The surface of this toxin poses two chemical problems side by side. A helical stretch mixes acidic, basic and neutral polar side chains, while the neighbouring strands expose aliphatic and aromatic ones. A binder has to accommodate the charges and cover the nonpolar patch at once. Here the binder is an antibody Fv, with its heavy chain (HC) and light chain (LC) each numbered sequentially. All structures and binding changes described are computational predictions, not experimental observations.

Target sequence: MGIRWTASAAKHGVDREDALNAILHQIYHVEQFDEPRVDPGTRPDLFIGPARDGLRILEVMAVITPPSDLLIFHVMEARQKILDIAERETEK

Starting design: VH: QVQLVQSGAEVKKPGASVKVSCKASGYNIKKRRINWMRQAPGQGLEWMGWISGKAGFAKYADKFQGRVTFTLDTSISTAYMELSRLRSDDTAVYYCARRSFGESGFAYWGQGTLVTVSS VL: DVVMTQSPLSLPVTLGQPASISCRSSQSLVDDDGDTDVHWYLQKPGQSPQLLIYKVSNRASGVPDRFSGSGSGTDFTLKISRVEAEDVGVYYCMQRELYPPTFGQGTKLEIK

The predicted pose of the binder on its target:
């Protein structure tokens, strides 16, 4: 698994290991969550999962390039509206 | 069709624990978070946290962290809230609630469970 | 925590007359996309709260069109164009924009 990070992924001060923990132990995964932000024509995925402390819940956005490469461009404590969307999309 | 049905009223002494149940029907409890609120007599509502049925992860409001535990028994579609080391100011009606699809607010509420803490 | 302050706390109204309830947040609740997670509930006597208005101005399913919501930033308003007997109860605003979700203290609507 190749993992790359943009400068914007550090904007909210979340350690990279916490972001990776959220992906590994994901509660929700939404494919093609948003409009392309990093690469033209490639829609990013959303991951919702815990930080390593088990207390914070994170939203992580990444572009996935097959077979398993990640470009992580957004990491922060999960916003309520993003959690709501992820929960709704899981029903679908 | 969605219904949340809670366990009956309880009377407890200070220092005890209480466990309130919330049985869900009309949807798969694994698919939606269950939120817990409480309302002291004559007072407003207070959010306590939620539990996700997908992974069993619980988020607690800071003031309850360390005293409250949320659990699920998915085999009987039931959520539980346990509050320990009860004080007289924990006397309240406790509610489970769920967000509706598309409306973002809490559209489905249990009937409430009165917990009275008195010596 | 965001404090939601309602006014008035007690609202006696004559049947058929309009009513207005204000809710003010201690912090601005507008995010970058302009979508505000502020809701209104009615708790009728002896009942659980019921959702009336979601996201400032959208009526929940089955809510009559005499109920409307408006506002932005720190100031939000629930209006009832003509009060009916079934509208008696306590009205709460709630925000879910900022952690933790918080409720106003309630406005008791009564028929005078």
């Amino acid at each position: 698994m190749g993992i790359r990070w943009t400068a914007s992924a550090a904007k909210h001060g979340v350690d990279r290991e916490d972001a990776l923990n959220a992906i590994l132990h994901q509660i929700y995964h939404v494919e093609q969550f948003d409009e392309p932000r990093v690469d033209p024509g490639t829609r990013p995925d959303l991951f919702i999962g815990p930080a390593r402390d088990g207390l914070r819940i994170l939203e992580v956005m990444a572009v996935i390039t097959p077979p398993s490469d990640l470009l992580i461009f957004h990491v922060m404590e999960a916003r309520q509206k993003i959690l709501d969307i992820a929960e709704r999309e899981t029903e679908k | 069709q969605v219904q949340l049905v809670q366990s009956g009223a309880e009377v407890k002494k200070p220092g005890a624990s209480v466990k309130v149940s919330c049985k869900a029907s009309g949807y798969n409890i694994k698919k939606r978070r269950i939120n817990w609120m409480r309302q002291a007599p004559g007072q407003g509502l207070e959010w306590m946290g939620w539990i996700s049925g997908k992974a069993g992860f619980a988020k607690y409001a800071d003031k309850f962290q360390g005293r409250v535990t949320f659990t699920l028994d998915t085999s009987i579609s039931t959520a539980y809230m346990e509050l320990s080391r009860l004080r007289s100011d924990d006397t309240a009606v406790y509610y489970c609630a769920r967000r509706s699809f598309g409306e973002s607010g809490f559209a489905y509420w249990g009937q409430g469970t009165l917990v009275t803490v008195s010596s | 925590d965001v404090v939601m302050t309602q006014s008035p706390l007690s609202l006696p109204v004559t049947l058929g007359q309009p009513a207005s309830i204000s809710c003010r947040s201690s912090q601005s609740l507008v995010d970058d996309d302009g979508d505000t997670d502020v809701h209104w509930y009615l708790q009728k006597p002896g009942q659980s709260p019921q959702l009336l208005i979601y996201k400032v101005s959208n009526r929940a399913s089955g809510v009559p069109d005499r109920f409307s919501g408006s506002g932005s930033g720190t100031d939000f308003t629930l209006k009832i164009s003509r009060v009916e007997a079934e509208d008696v109860g306590v009205y709460y605003c709630m925000q879910r924009e900022l952690y933790p979700p918080t409720f106003g203290q309630g406005t008791k609507l009564e028929i005078k």

The first design, HC K54R + HC F101R, is predicted to help binding. In CDR-H2, Lys54 lies against target Ile27 and Tyr28, whereas the longer arginine lies against Tyr28 and Thr90. In CDR-H3, Phe101 rests on target Arg88, and its replacement puts a positive charge beside that residue. HC Arg32 also loses contact with target Glu91. These contacts do not readily explain the gain, and neither mutation can be credited alone. The pair becomes the current lead.

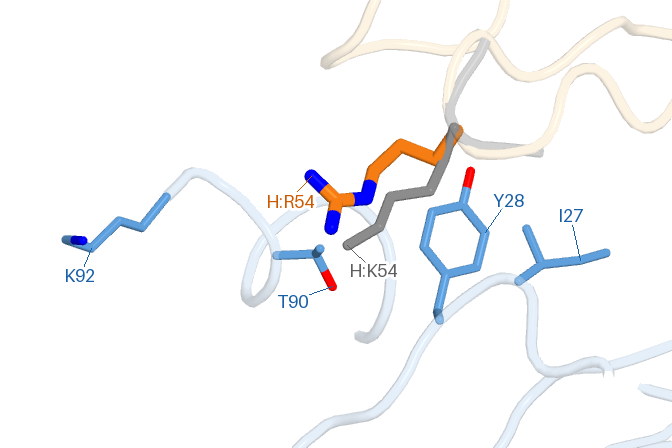
HC K54R is shown with the old side chain in gray, the new one in orange, and target Ile27, Tyr28, Thr90 and Lys92 in blue. Only one of the repeated predictions is pictured each time, with dashes for its possible hydrogen bonds; the discussion ignores those that don't recur across predictions.

When HC K59E is put into the current lead, predicted affinity falls sharply. This CDR-H2 lysine lies against Ile57 on a target strand, while the glutamate cannot be placed with confidence. The shorter side chain or the reversed charge could be responsible. Lys59 stays.

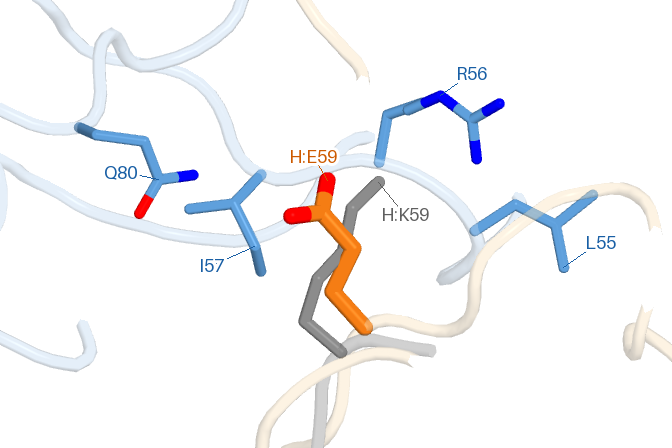
HC K59E is shown with target Leu55, Arg56, Ile57 and Gln80.

Should HC R99I be made, recognition of the target is expected to improve. Arg99 in CDR-H3 forms salt bridges with Asp84 and Glu87 on the target helix, which isoleucine only grazes. The contacts alone do not explain the gain. One possibility is that Arg99 is dispensable because HC Arg33 already pairs with the same acids. The mutation is carried forward.

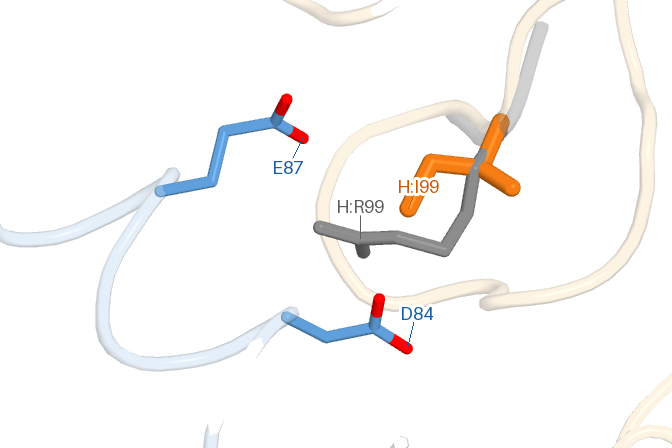
HC R99I is shown with target Asp84 and Glu87.

For HC A55S, the predicted outcome is a gain of affinity. Alanine at this CDR-H2 position scarcely reaches target Ile27, but serine settles against it, and LC Asp33 gains packing against target Lys81. No hydrogen bond from the new hydroxyl to the target appears, so a closer fit is the likelier reason. Ser55 joins the current lead.

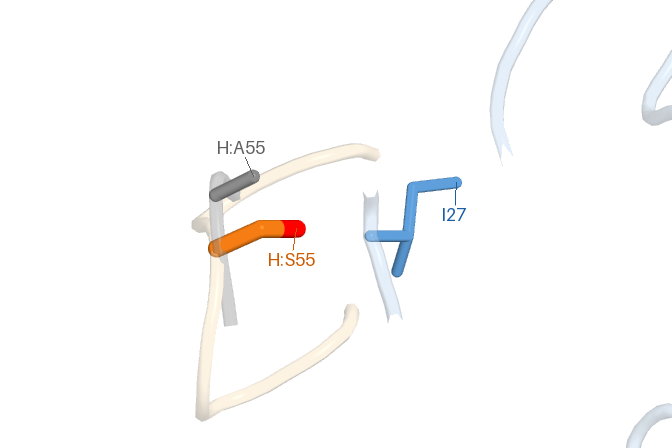
HC A55S is shown with target Ile27.

The LC L98G change seems, in the model, to do little to binding. Leu98 in CDR-L3 has no lasting contact with the toxin. Glycine brushes target Gln80, and neighbouring LC Tyr99 comes to rest against that residue, without a clear benefit. The leucine is retained.

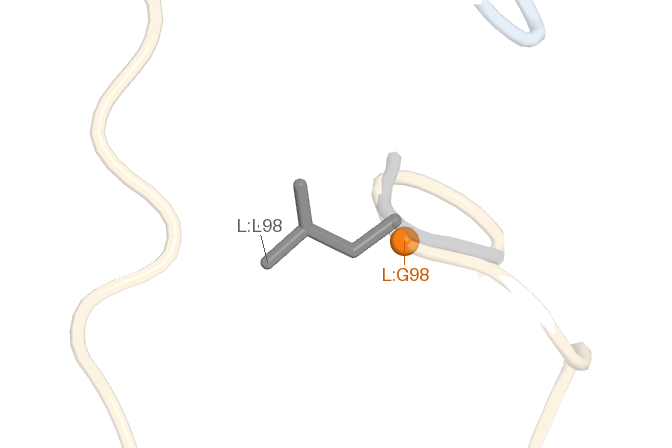
LC L98G is shown with no target residue close enough to be drawn.

When HC W50F + HC I99Y is introduced, computed affinity drops steeply. Trp50 in CDR-H2 spans target Ile57 and Leu83, but the smaller phenylalanine reaches only Leu83. The new CDR-H3 tyrosine hydrogen-bonds to target Gln80, which also gains contacts with HC Arg33 and LC Tyr99. Meanwhile HC Lys59 leaves target Leu55 and Ile57 for a salt bridge with Glu77, and LC Asp33 loses its packing on target Lys81. Uncovering Ile57 may be costly, although the effects of the two mutations cannot be separated. Neither is kept.

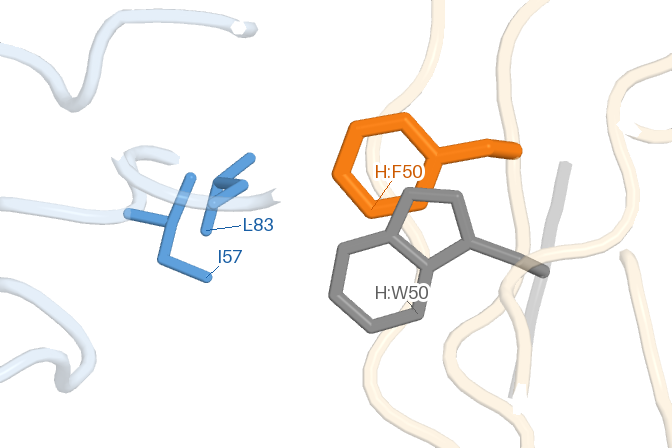
HC W50F is shown with target Ile57 and Leu83.

Should HC S52I be made, recognition is predicted to continue much as before. In CDR-H2, a hydrogen bond from serine to target Tyr28 gives way to nonpolar contact with Ile27 and Tyr28. Nearby, HC Arg54 trades packing on target Thr90 for Ile27, HC Phe57 reaches target Gly54, and HC Lys59 releases target Leu55 and Ile57. Gains and losses appear to cancel, and the current lead stands.

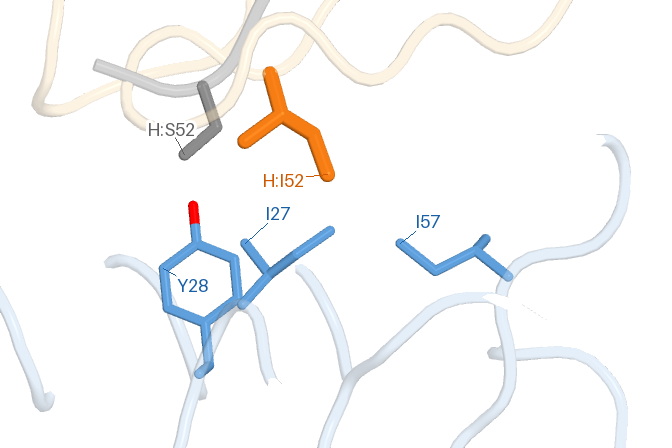
HC S52I is shown with target Ile27, Tyr28 and Ile57.

For LC P101F, the prediction is higher affinity. The CDR-L3 proline makes no stable contact with the target, whereas phenylalanine lays its ring against Gln80 on the helix. LC Tyr99 gains a hydrogen bond to the same glutamine. Engaging it in both ways plausibly outweighs the loss of a salt bridge between LC Asp31 and target Lys81. This design becomes the current lead.

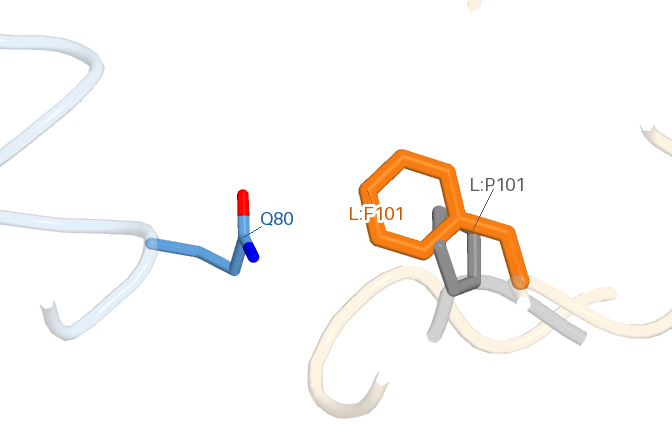
LC P101F is shown with target Gln80.

The HC S55F change appears to hurt modelled binding. Serine touches only target Ile27, while the ring also reaches Ile57, Leu83, Ala86 and Glu87. Other residues gain contacts too, but HC Ser52 loses its hydrogen bond to target Tyr28, HC Phe57 leaves Ile27, and HC Arg33 no longer packs against Glu87. The bulk probably displaces interactions worth more than those it adds, so Ser55 remains.

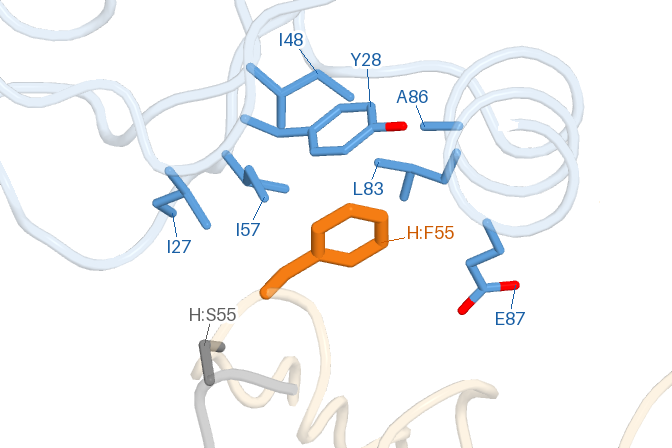
HC S55F is shown, with the old binder laid onto the new pose, among target residues including Ile27, Tyr28, Ile57, Leu83 and Glu87.

When HC R33K + LC R96K is put into the binder, predicted affinity falls a long way, even though charge is conserved. Arg33 in CDR-H1 bridges target Asp84 and Glu87 and lies against Leu83. Lysine keeps only the interactions with Glu87. In CDR-L3, Lys96 still pairs with target Asp84. The visible losses point to HC position 33, where a broad guanidinium group can span neighbouring acids, but the LC mutation may also contribute. Both arginines stay.

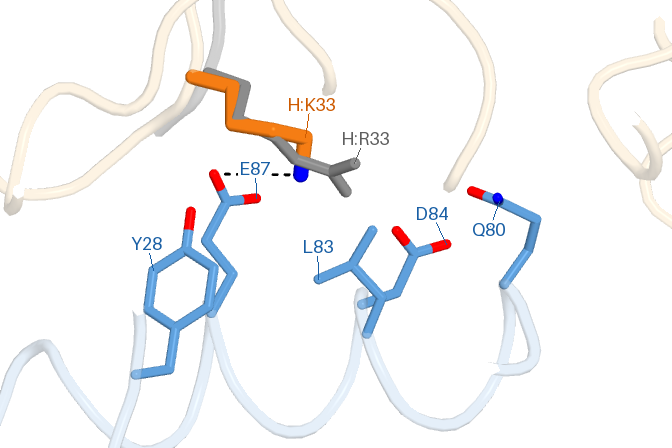
HC R33K is shown with target Tyr28, Gln80, Leu83, Asp84 and Glu87.

Should HC R32E + LC Y99H be made, recognition is expected to deteriorate severely. Arg32 in CDR-H1 rests against target Glu87, so glutamate there brings like charges together. In CDR-L3, histidine preserves the tyrosine's hydrogen bond to target Gln80, and HC Arg33 gains one to that residue. Repulsion is a reasonable explanation, though neither mutation is tested alone. The pair is dropped.

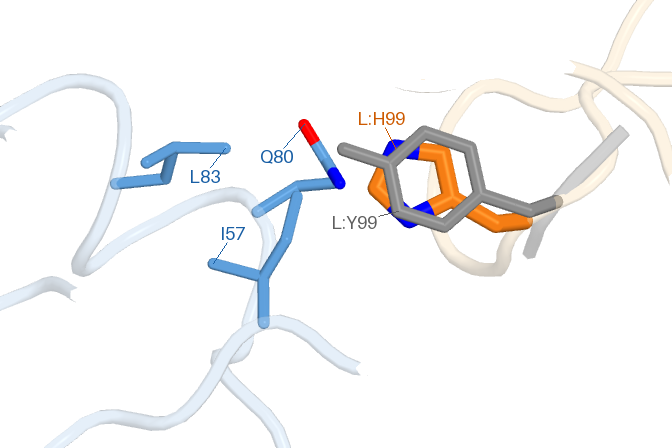
LC Y99H is shown with target Ile57, Gln80 and Leu83.

For HC R32W, the computed outcome is essentially no change in affinity. Tryptophan lies against target Glu87 as arginine does, and HC Lys31 gains hydrogen bonds to the backbone of target Arg88 and Thr90. Position 32 therefore seems not to require a positive charge. The current lead keeps its arginine.

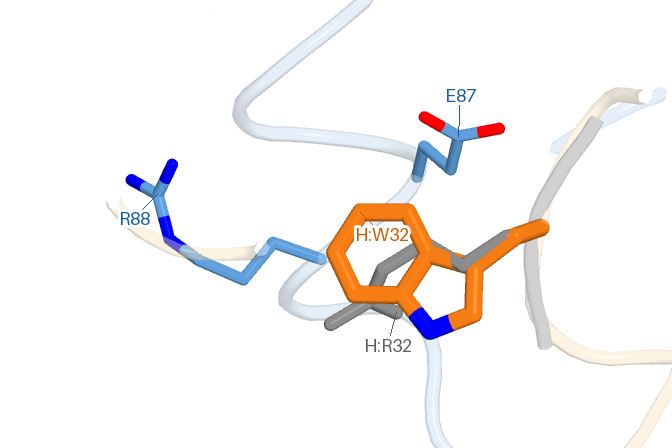
HC R32W is shown with target Glu87 and Arg88.

The LC R96L change is predicted to hurt binding. Leucine touches target Gln80 but cannot replace the salt bridge to Asp84. The heavy chain gains some contacts, including a salt bridge from Arg32 to target Glu91, and loses others, including the hydrogen bond from Ser52 to target Tyr28. Target Asp84 probably needs a cation here, especially with LC Asp37 close by. Arg96 is retained.

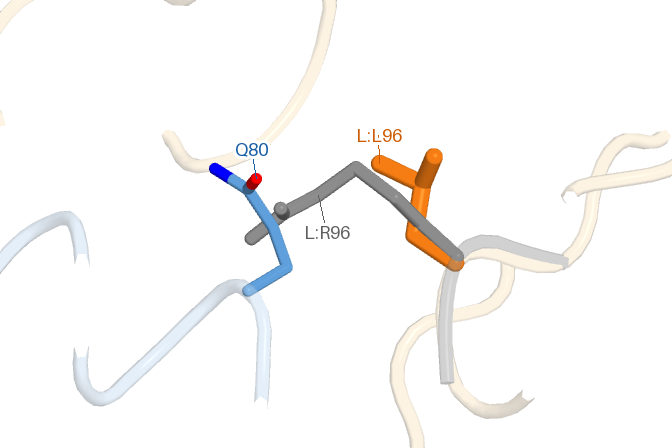
LC R96L is shown with target Gln80, the old binder laid onto the new pose.

When LC E97D is introduced, predicted affinity holds. Either acid at this CDR-L3 position only skims target Gln80, so removing a methylene group presumably matters little. The current lead is unchanged.

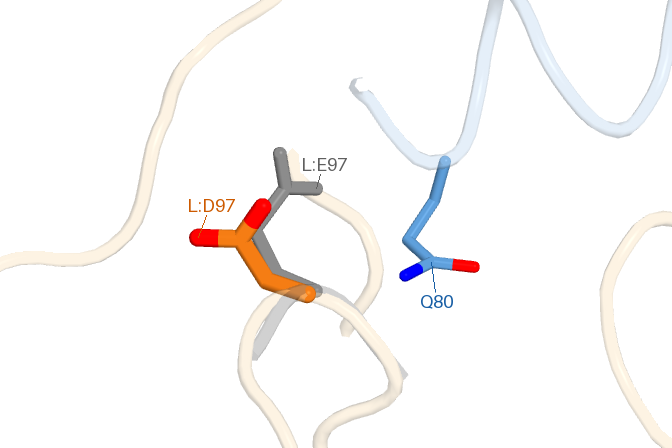
LC E97D is shown with target Gln80.

Should HC R54K + HC I99R be made, restoring two starting residues, modelled recognition stays about the same. Lys54 still lies against target Tyr28 and Thr90 but lacks the arginine's hydrogen bond to the Ile27 backbone. Arg99 recovers its salt bridges with target Asp84 and Glu87, and HC Lys31, Arg32 and Arg101 engage target Glu91. The added charge pairs bring no clear gain, yet the earlier advantage of isoleucine is not evident either, so it may depend on the surrounding residues. The reversions are not adopted.

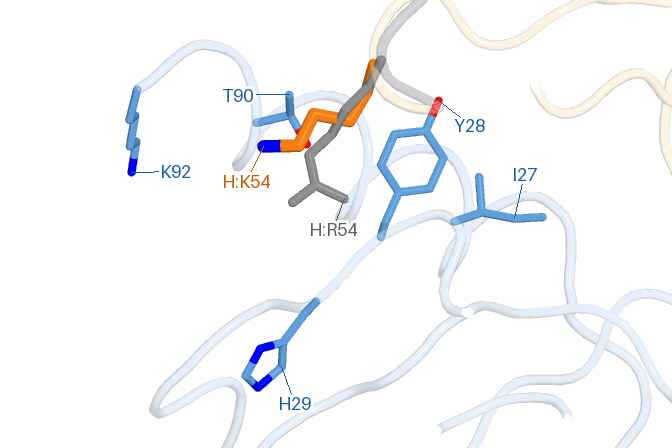
HC R54K is shown with target Ile27, Tyr28, His29, Thr90 and Lys92.

The best design overall carries HC K54R + HC A55S + HC R99I + HC F101R + LC P101F. It is predicted to bind far better than the starting design, and its interface is modelled with confidence.

Final design: VH: QVQLVQSGAEVKKPGASVKVSCKASGYNIKKRRINWMRQAPGQGLEWMGWISGRSGFAKYADKFQGRVTFTLDTSISTAYMELSRLRSDDTAVYYCARISRGESGFAYWGQGTLVTVSS VL: DVVMTQSPLSLPVTLGQPASISCRSSQSLVDDDGDTDVHWYLQKPGQSPQLLIYKVSNRASGVPDRFSGSGSGTDFTLKISRVEAEDVGVYYCMQRELYPFTFGQGTKLEIK

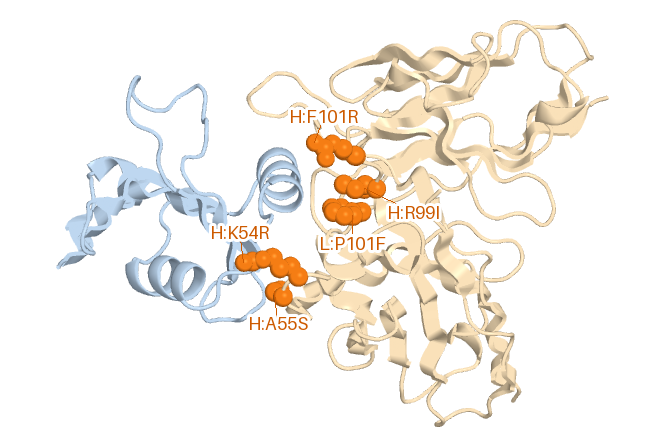
The final complex is shown with the target in pale blue, the binder in pale orange, and side chains that differ from the start as orange spheres.

On the target helix, the predictions favor arginines at HC 33 and LC 96 to meet the acidic patch of Asp84 and Glu87, with LC Phe101 packing against target Gln80 and LC Tyr99 hydrogen-bonding to it. Further cations there are not necessarily useful: isoleucine serves at least as well as arginine at HC 99, and HC 32 accepts tryptophan. On the target strands, they favor CDR-H2 covering Ile27, Tyr28 and Ile57, with aromatic Trp50 and Phe57, a small serine at 55, lysine at 59 and a long basic side chain at 54. HC 52, LC 97 and LC 98 tolerate the substitutions tried.

The predictions disfavor an acid at HC 59, a bulky ring at HC 55 and loss of the charge at LC 96. On the less direct evidence of paired mutations, they also argue against an acid at HC 32, lysines in place of the central arginines, and a smaller ring at HC 50 combined with tyrosine at HC 99.